Target, casein kinase II subunit beta: MIKDLDKPSPSASKSRKDKLRFSMPSASTSKDKVMGSEEESETSIEESDVSGSEGDEMSWISWFCNLKGHEFFCEVDDDYIQDDFNLCGLSSQVRYYDYALDLILDIEPSHGDKLTNEQNELIEAAAEMLYGLIHARYILTSKGMSAMSEKYKNCDFGTCPRAYCHEQPCLPVGQSDIPQSSFVRIYCPKCEDIYLPRSRYQYSIDGAYFGTTFPHLFLMSYGHLKPQPASQKYVPRVFGFKVHKP

Starting nanobody, numbered sequentially along the chain: EVQLLESGGGEVQPGGSLRLSCAASGFSISDKIMSWYRQAPGKQREWVSTILWDDMTLYAESVKGRFTISRDNAKNTLYLQMSSLRAEDTAVYYCAKLGDDIAVNLNDVSFFQYWGQGTLVTVKP

This is the structural model for those sequences.
């Protein structure tokens, strides 16, 4: 089996149905309520804000960002996505763009009747890619950087594996802005090196969904979060690999 | 205990091919992160290739397109198929196992706990 390693793993392109098996905890503040699906208990009792269908309670964005391994993503504001200027150029990059965008925004399709299971899988993959490309733009806005700063403070991107960095929180980074080129890496602002992420679930995440410039621009905007440089040593790096002279 | 045993090295002419093997014992190689490294005389050990838990593969730029990493889970053996060999590929080749669930810089050998003894590949000038 010969794969370009820098591409996201194909097996990590999971359908929403498969991914729902993993998305229980964070979106499930009412999970115990919805498992019952007791809709009929509502008159003056309320129809239970909890609609009983599991698939109907979460927005697509909230569901996607709460999948296992997806803690790197922030939730993009609906207002950002609904502004066509923010999405300029993406329709030429993403197959099934209109279906994918409708899915991301929880809009019932007006494209006709039932789609086949195969078509639904393609649309789900397209929605994931479209969201990732939107996300890469969004995290460079002031709102997106603010959301990522909260995730950084919570160490959602992992910490540096070097002992001399004392568990310094890392930032997500892509090695390319072109989708399907490489999976996401983590950047340590203390030792200024790039690492493969710790969890295997993050190897399914395209680095283009974060981009090559995010850590630099983030630390320029949030300079007070920039740590002192590591005191051990400086070594030349290329894409997270130490350059070693023969 | 974990042991890695490389074999398949030898002399070859430029442009030739070799297949290296690394027999693993003490653990199952399936779904592990396994790597090949090489060390030319007087040089430091350098990363060559890595196979991930799902068989996704990584290659150093100097070997991309010429080398192929693979494994046979039934034989518990890691392979490196080398083709279009050049004099600069002359080195002792090492098999290495990465620890589970750790962030890693593949060019920093200090992240690897387990190494084989190496097998020599010589490409005649």
């Amino acid at each position: 089996m010969i794969k370009d390693l820098d591409k996201p793993s194909p097996s990590a392109s999971k359908s929403r149905k498969d991914k729902l098996r993993f998305s229980m905890p964070s979106a499930s503040t009412s999970k115990d309520k919805v498992m019952g699906s007791e809709e009929e208990s509502e008159t003056s009792i309320e129809e239970s804000d909890v609609s009983g269908s599991e698939g109907d309670e979460m927005s697509w964005i909230s569901w996607f960002c709460n999948l296992k391994g997806h803690e790197f993503f922030c939730e993009v504001d609906d207002d950002y996505i609904q502004d066509d200027f923010n999405l300029c150029g993406l329709s030429s990059q993403v197959r099934y763009y209109d279906y994918a965008l409708d899915l991301i925004l929880d809009i019932e399709p007006s494209h006709g009747d039932k789609l086949t299971n195969e078509q639904n899988e393609l649309i789900e993959a397209a929605a994931e890619m479209l969201y990732g490309l939107i996300h890469a733009r969004y995290i460079l806005t002031s709102k997106g950087m603010s959301a990522m700063s909260e995730k950084y403070k919570n160490c959602d991107f992992g910490t540096c594996p070097r002992a001399y960095c004392h568990e310094q929180p890392c930032l997500p980074v892509g090695q390319s802005d072109i989708p399907q080129s490489s999976f996401v890496r983590i950047y340590c602002p203390k030792c200024e090196d790039i690492y493969l992420p710790r969890s295997r679930y993050q190897y399914s995440i395209d680095g283009a969904y974060f981009g090559t410039t995010f850590p630099h621009l983030f630390l320029m905007s949030y300079g007070h979060l920039k740590p002192q440089p590591a005191s051990q040593k400086y070594v030349p790096r290329v894409f997270g690999f130490k350059v070693h002279k023969p | 205990e974990v042991q890695l045993l490389e074999s398949g090295g030898g002399e070859v002419q430029p442009g030739g091919s070799l297949r290296l093997s690394c027999a693993a014992s003490g653990f199952s190689i399936s779904d592990k992160i396994m790597s090949w490294y090489r060390q030319a005389p007087g040089k430091q050990r350098e990363w060559v290739s890595t196979i991930l838990w799902d068989d996704m593969t990584l290659y150093a730029e100097s070997v991309k397109g010429r080398f192929t990493i693979s494994r046979d889970n039934a034989k518990n053996t890691l392979y490196l198929q080398m083709s279009s060999l050049r004099a600069e590929d002359t080195a002792v080749y090492y098999c290495a196992k990465l620890g589970d669930d750790i962030a890693v810089n593949l060019n920093d050998v200090s992240f690897f706990q387990y190494w084989g003894q190496g097998t020599l590949v010589t490409v005649k000038p």

All structures and binding outcomes below are predictions from modeled interfaces, not measurements.

The first mutant carried M56→F/N107→Y/F111→D. In the binder, M56 of CDR2 had rested on target F183, and F111 of CDR3 on target P161 and Y195, while N107 had no stable partner. As a result of these substitutions, predicted affinity decreased, and the starting sequence remained the working design. The mutant could not be placed reliably on the target. A charged aspartate would plausibly suit the rings of P161 and Y195 poorly, although its effect was not isolated.

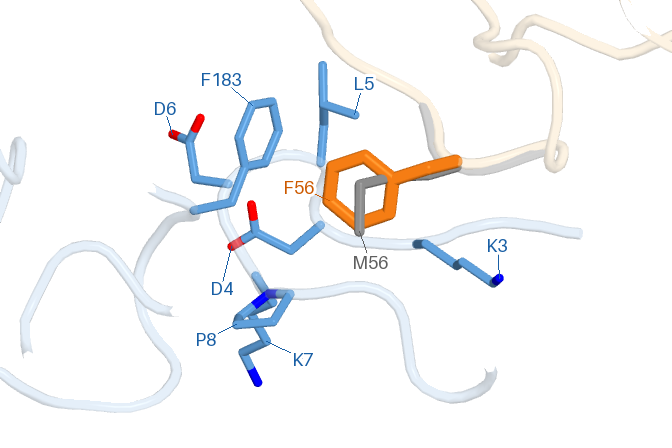
M56→F overlaid on the earlier pose near target D6 and F183, with the old side chain gray, the new one orange and target residues blue. Here and below, any dashes link polar atoms that lie close in one sampled model; the text goes by what most predictions agree on, which may be fewer bonds.

L106→F/D108→S altered a CDR3 leucine that lay against target L196 and an aspartate that formed a salt bridge with target R162. In a word, the prediction was worse. No dependable binding geometry emerged. Serine cannot preserve the charge pair, and phenylalanine may have crowded L196, so either could have been responsible.

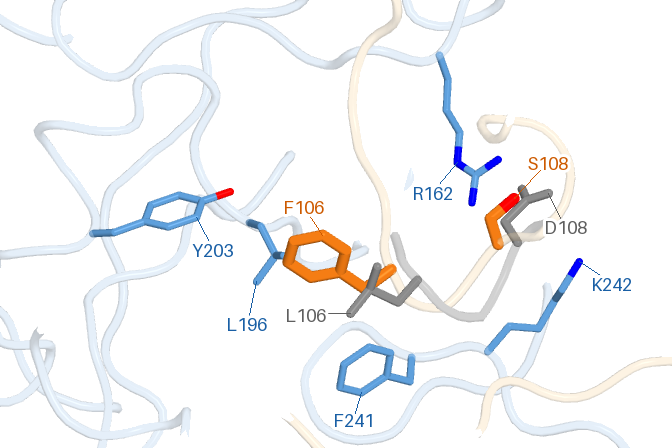
L106→F/D108→S overlaid on the earlier pose, with target R162, L196 and Y203.

T57→M/F111→I combined a CDR2 position lacking any persistent contact with the ring that met target P161 and Y195. Where these substitutions were made, modeled affinity slipped. The complex was too uncertain to assign contacts, but branched isoleucine may have been a poor replacement for a flat aromatic face.

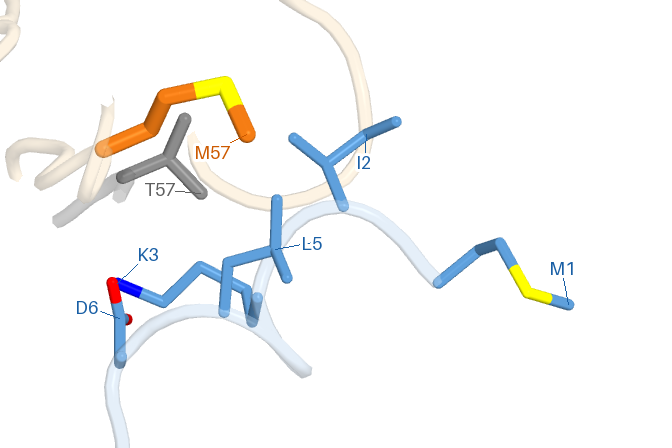
T57→M beside the target's N-terminal residues, including L5 and D6.

The next mutant was W53→P/D101→G/A103→M. Binder W53 in CDR2 had leaned on target R200; in CDR3, D101 had grazed target R198, and A103 had sat against P161 and R198. The predicted effect was a looser hold on the target. With no trustworthy pose, the contacts could not show which substitution was responsible.

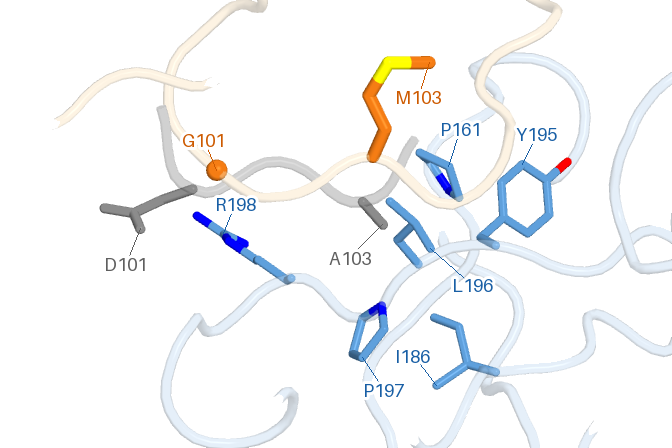
D101→G/A103→M overlaid on the earlier pose, with target P161, Y195 and R198.

L52→F/D101→N/N105→D replaced the CDR2 leucine lying against target F183 and Y203, the aspartate near target R198, and a CDR3 asparagine that hydrogen-bonded to target D193 and touched Y195. Computed affinity fell as a result. The mutant's placement was unresolved. Repulsion between the new D105 and target D193 was one plausible cause, as an amide able to donate a hydrogen bond had become a like charge.

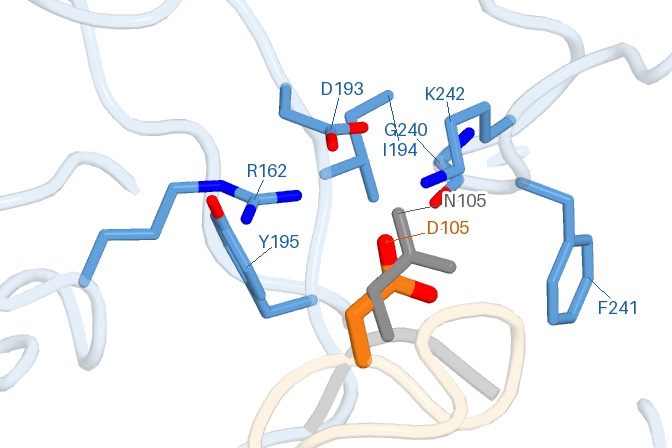
N105→D overlaid on the earlier pose, with target D193, I194 and Y195.

W53→P was then made alone, removing the indole that had lain against target R200. In short, predicted binding was far better, and this mutant became the working design. The pose shifted: binder P53 touched both R200 and Y203 of the target, binder M56 also reached Y203, and binder A103 lost its contact with R198. The compact, rigid proline probably let CDR2 settle against this helical patch. The earlier loss with W53→P/D101→G/A103→M therefore seemed to stem from one or both CDR3 substitutions.

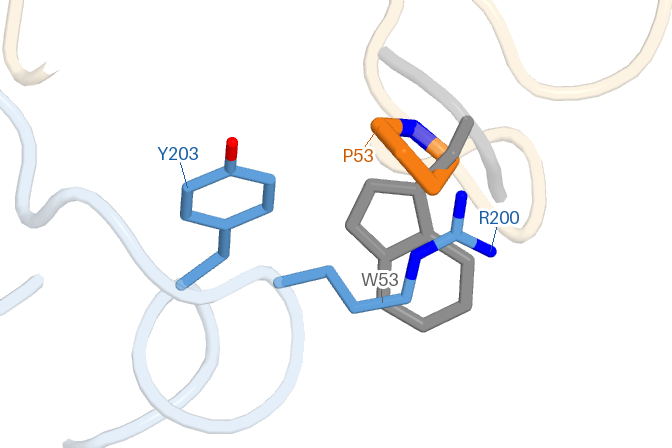
W53→P with target R200 and Y203.

D101→L changed a CDR3 residue that now made a backbone hydrogen bond with target R198. With this substitution in place, predicted affinity dropped sharply below that of the working design. No reliable complex was obtained. Aspartate may have supported the loop's shape or complemented the nearby arginine's charge in a way that leucine could not.

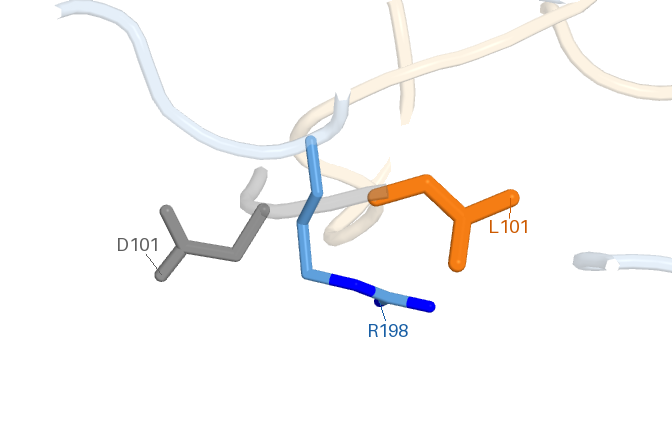
D101→L overlaid on the earlier pose beside target R198.

T57→R/Y59→H/V109→H followed. In CDR2, T57 had brushed target L5 and D6, and Y59 had rested on D6, whereas V109 in CDR3 had no lasting contact. The modeled hold was neither appreciably tighter nor looser, and the substitutions were not kept. Binder H59 hydrogen-bonded to D6, R57 remained marginal and H109 found no steady partner. These positions appeared tolerant, with one contact to D6 exchanged for another.

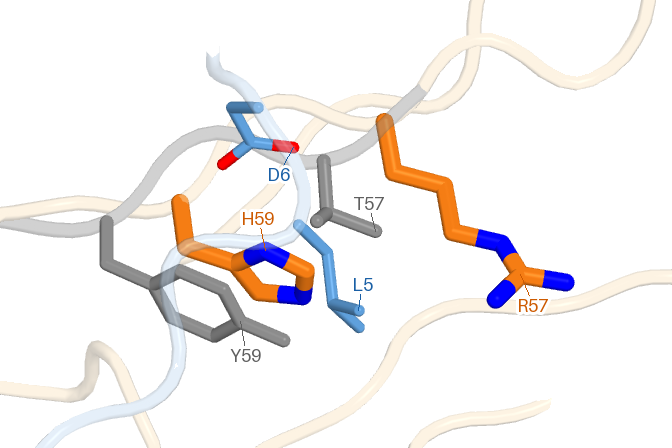
T57→R/Y59→H with target L5 and D6.

P53→Q/N105→V replaced the proline seated on target R200 and Y203 and the asparagine that engaged target D193 and Y195. As a result, expected affinity decreased greatly. The binder had no well-defined position on the target. Valine's side chain cannot hydrogen-bond to D193, and glutamine lacks proline's backbone constraint, so both may have contributed.

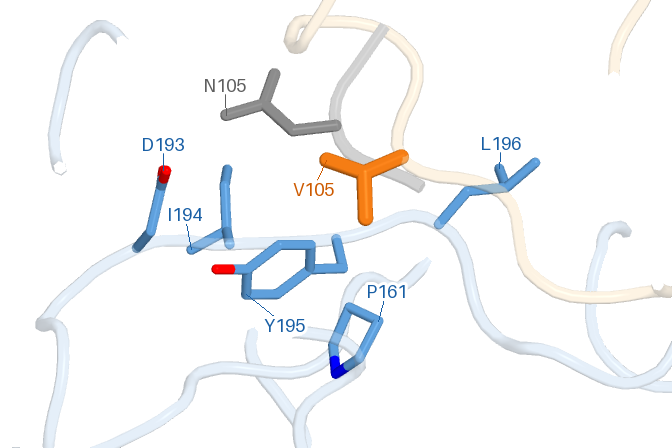
N105→V overlaid on the earlier pose, with target D193, Y195 and L196.

F111→L altered only the CDR3 ring, which in the working design contacted target P161, R162 and Y195. Put briefly, the prediction was far worse. New contacts could not be assigned with confidence. Because leucine is also nonpolar, hydrophobicity alone seemed insufficient here; a flat ring can lie against proline, arginine and tyrosine more extensively.

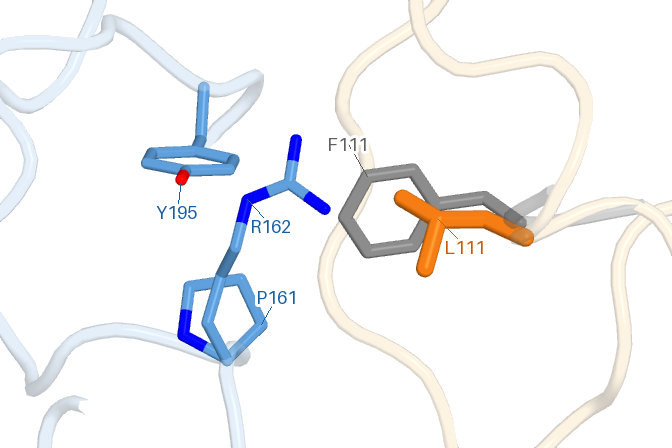
F111→L overlaid on the earlier pose, with target P161, R162 and Y195.

L58→F/F111→W enlarged both the CDR2 leucine touching target F183 and the ring touching target P161, R162 and Y195. Where this pair was introduced, computed affinity fell steeply. No credible pose was found. Tryptophan may have been too large for the site despite being aromatic, though crowding by binder F58 could equally have explained the loss.

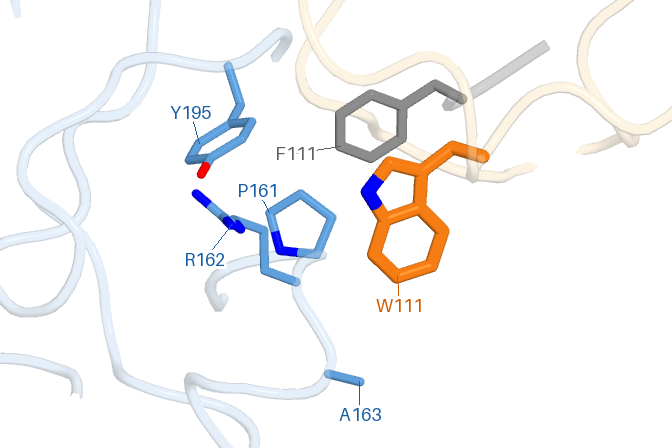
F111→W with target P161, R162, A163 and Y195.

M56→I/F112→V changed the CDR2 methionine lying against target F183, Y203 and S204, along with a CDR3 phenylalanine that had no consistent partner. The predicted hold on the target was tighter, and both substitutions entered the working design. Binder I56 kept the same neighbors, and V112 likewise made no steady contact. The less flexible isoleucine may have fitted the aromatic patch at a lower entropic cost, but the contacts did not explain the gain or exclude an indirect effect of V112.

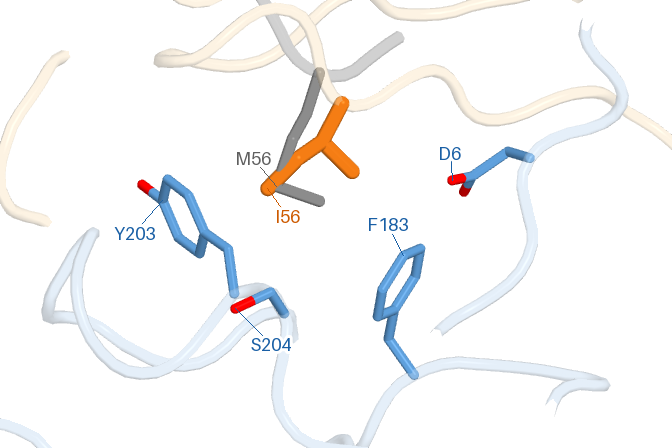
M56→I with target F183, Y203 and S204.

I102→F/N105→Y placed aromatic residues in CDR3, where I102 had lightly touched target P161, P197 and R198, and N105 had hydrogen-bonded to target D193 while resting on Y195. As a result, modeled affinity decreased markedly. The binding geometry was indeterminate. Tyrosine may have been too bulky to reproduce asparagine's hydrogen bond. Aspartate and valine at binder position 105 had also accompanied losses, although none of these substitutions was tested alone.

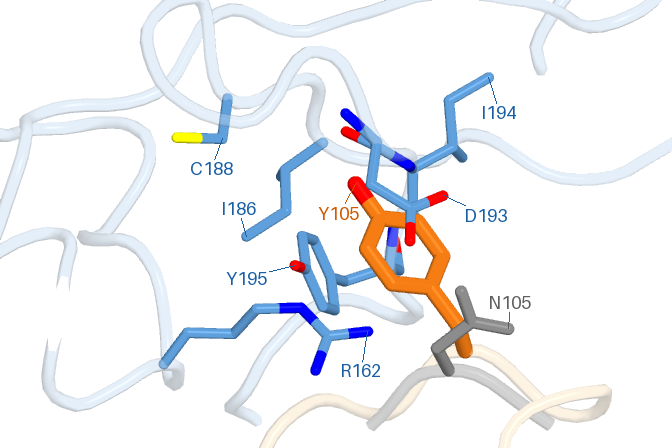
N105→Y overlaid on the earlier pose, with target R162, D193 and Y195.

D54→G/G99→L/D100→E replaced a CDR2 aspartate that formed a salt bridge with target R200 and two CDR3 residues without stable target contacts. In a word, the prediction was better, and this mutant became the working design. None of the new residues touched the target consistently, so direct contacts did not account for the gain. Glycine beside binder P53 may have eased the CDR2 turn, or L99 and E100 may have influenced the shape of CDR3. Target R200 still had a salt-bridge partner in binder D31.

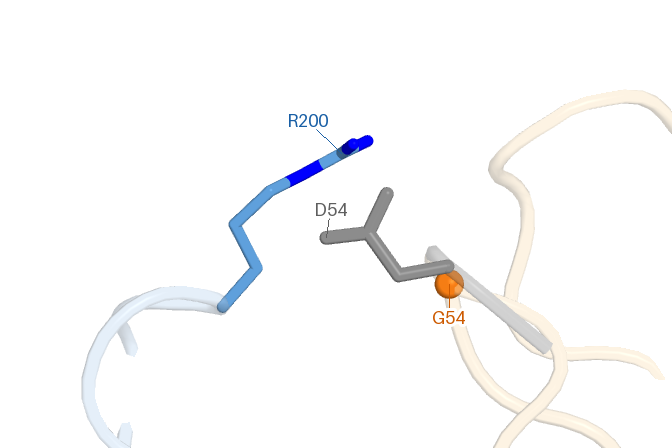
D54→G with target R200.

This design, carrying W53→P/D54→G/M56→I/G99→L/D100→E/F112→V, ranked highest in the series and was predicted to bind far better than the start.

Final sequence: EVQLLESGGGEVQPGGSLRLSCAASGFSISDKIMSWYRQAPGKQREWVSTILPGDITLYAESVKGRFTISRDNAKNTLYLQMSSLRAEDTAVYYCAKLLEDIAVNLNDVSFVQYWGQGTLVTVKP

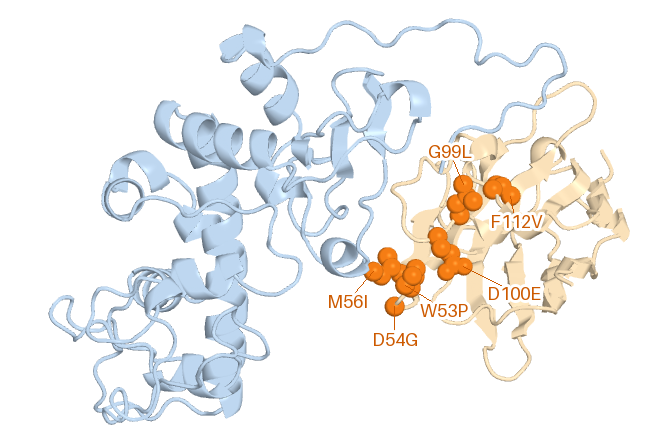
The final complex, with the target pale blue, the binder pale orange and side chains that differ from the start shown as orange spheres.

Overall, the predictions favored a CDR3 that ran along target D193 to R198. Binder V104 paired backbone to backbone with target L196, L106 covered the same leucine, and I102 and A103 met target P161. The clearest side-chain preferences, supported by single substitutions, were phenylalanine over leucine at binder position 111, against target P161, R162 and Y195, and aspartate over leucine at 101, beside target R198. Combined substitutions also suggested keeping a small neutral amide at 105 for target D193 and an acid at 108 for target R162.

In CDR2, the predictions favored compact nonpolar residues against target F183, R200 and Y203: proline at 53 above all, accompanied by L52, I56 and L58, with D31 of CDR1 pairing with R200. Binder positions 57, 59 and 109 appeared tolerant, and the salt bridge from 54 was dispensable. The predictions argued against replacing F111 or D101 and, less certainly, against altering N105 or D108 or adding bulk at binder positions 52, 58, 102, 103 and 106.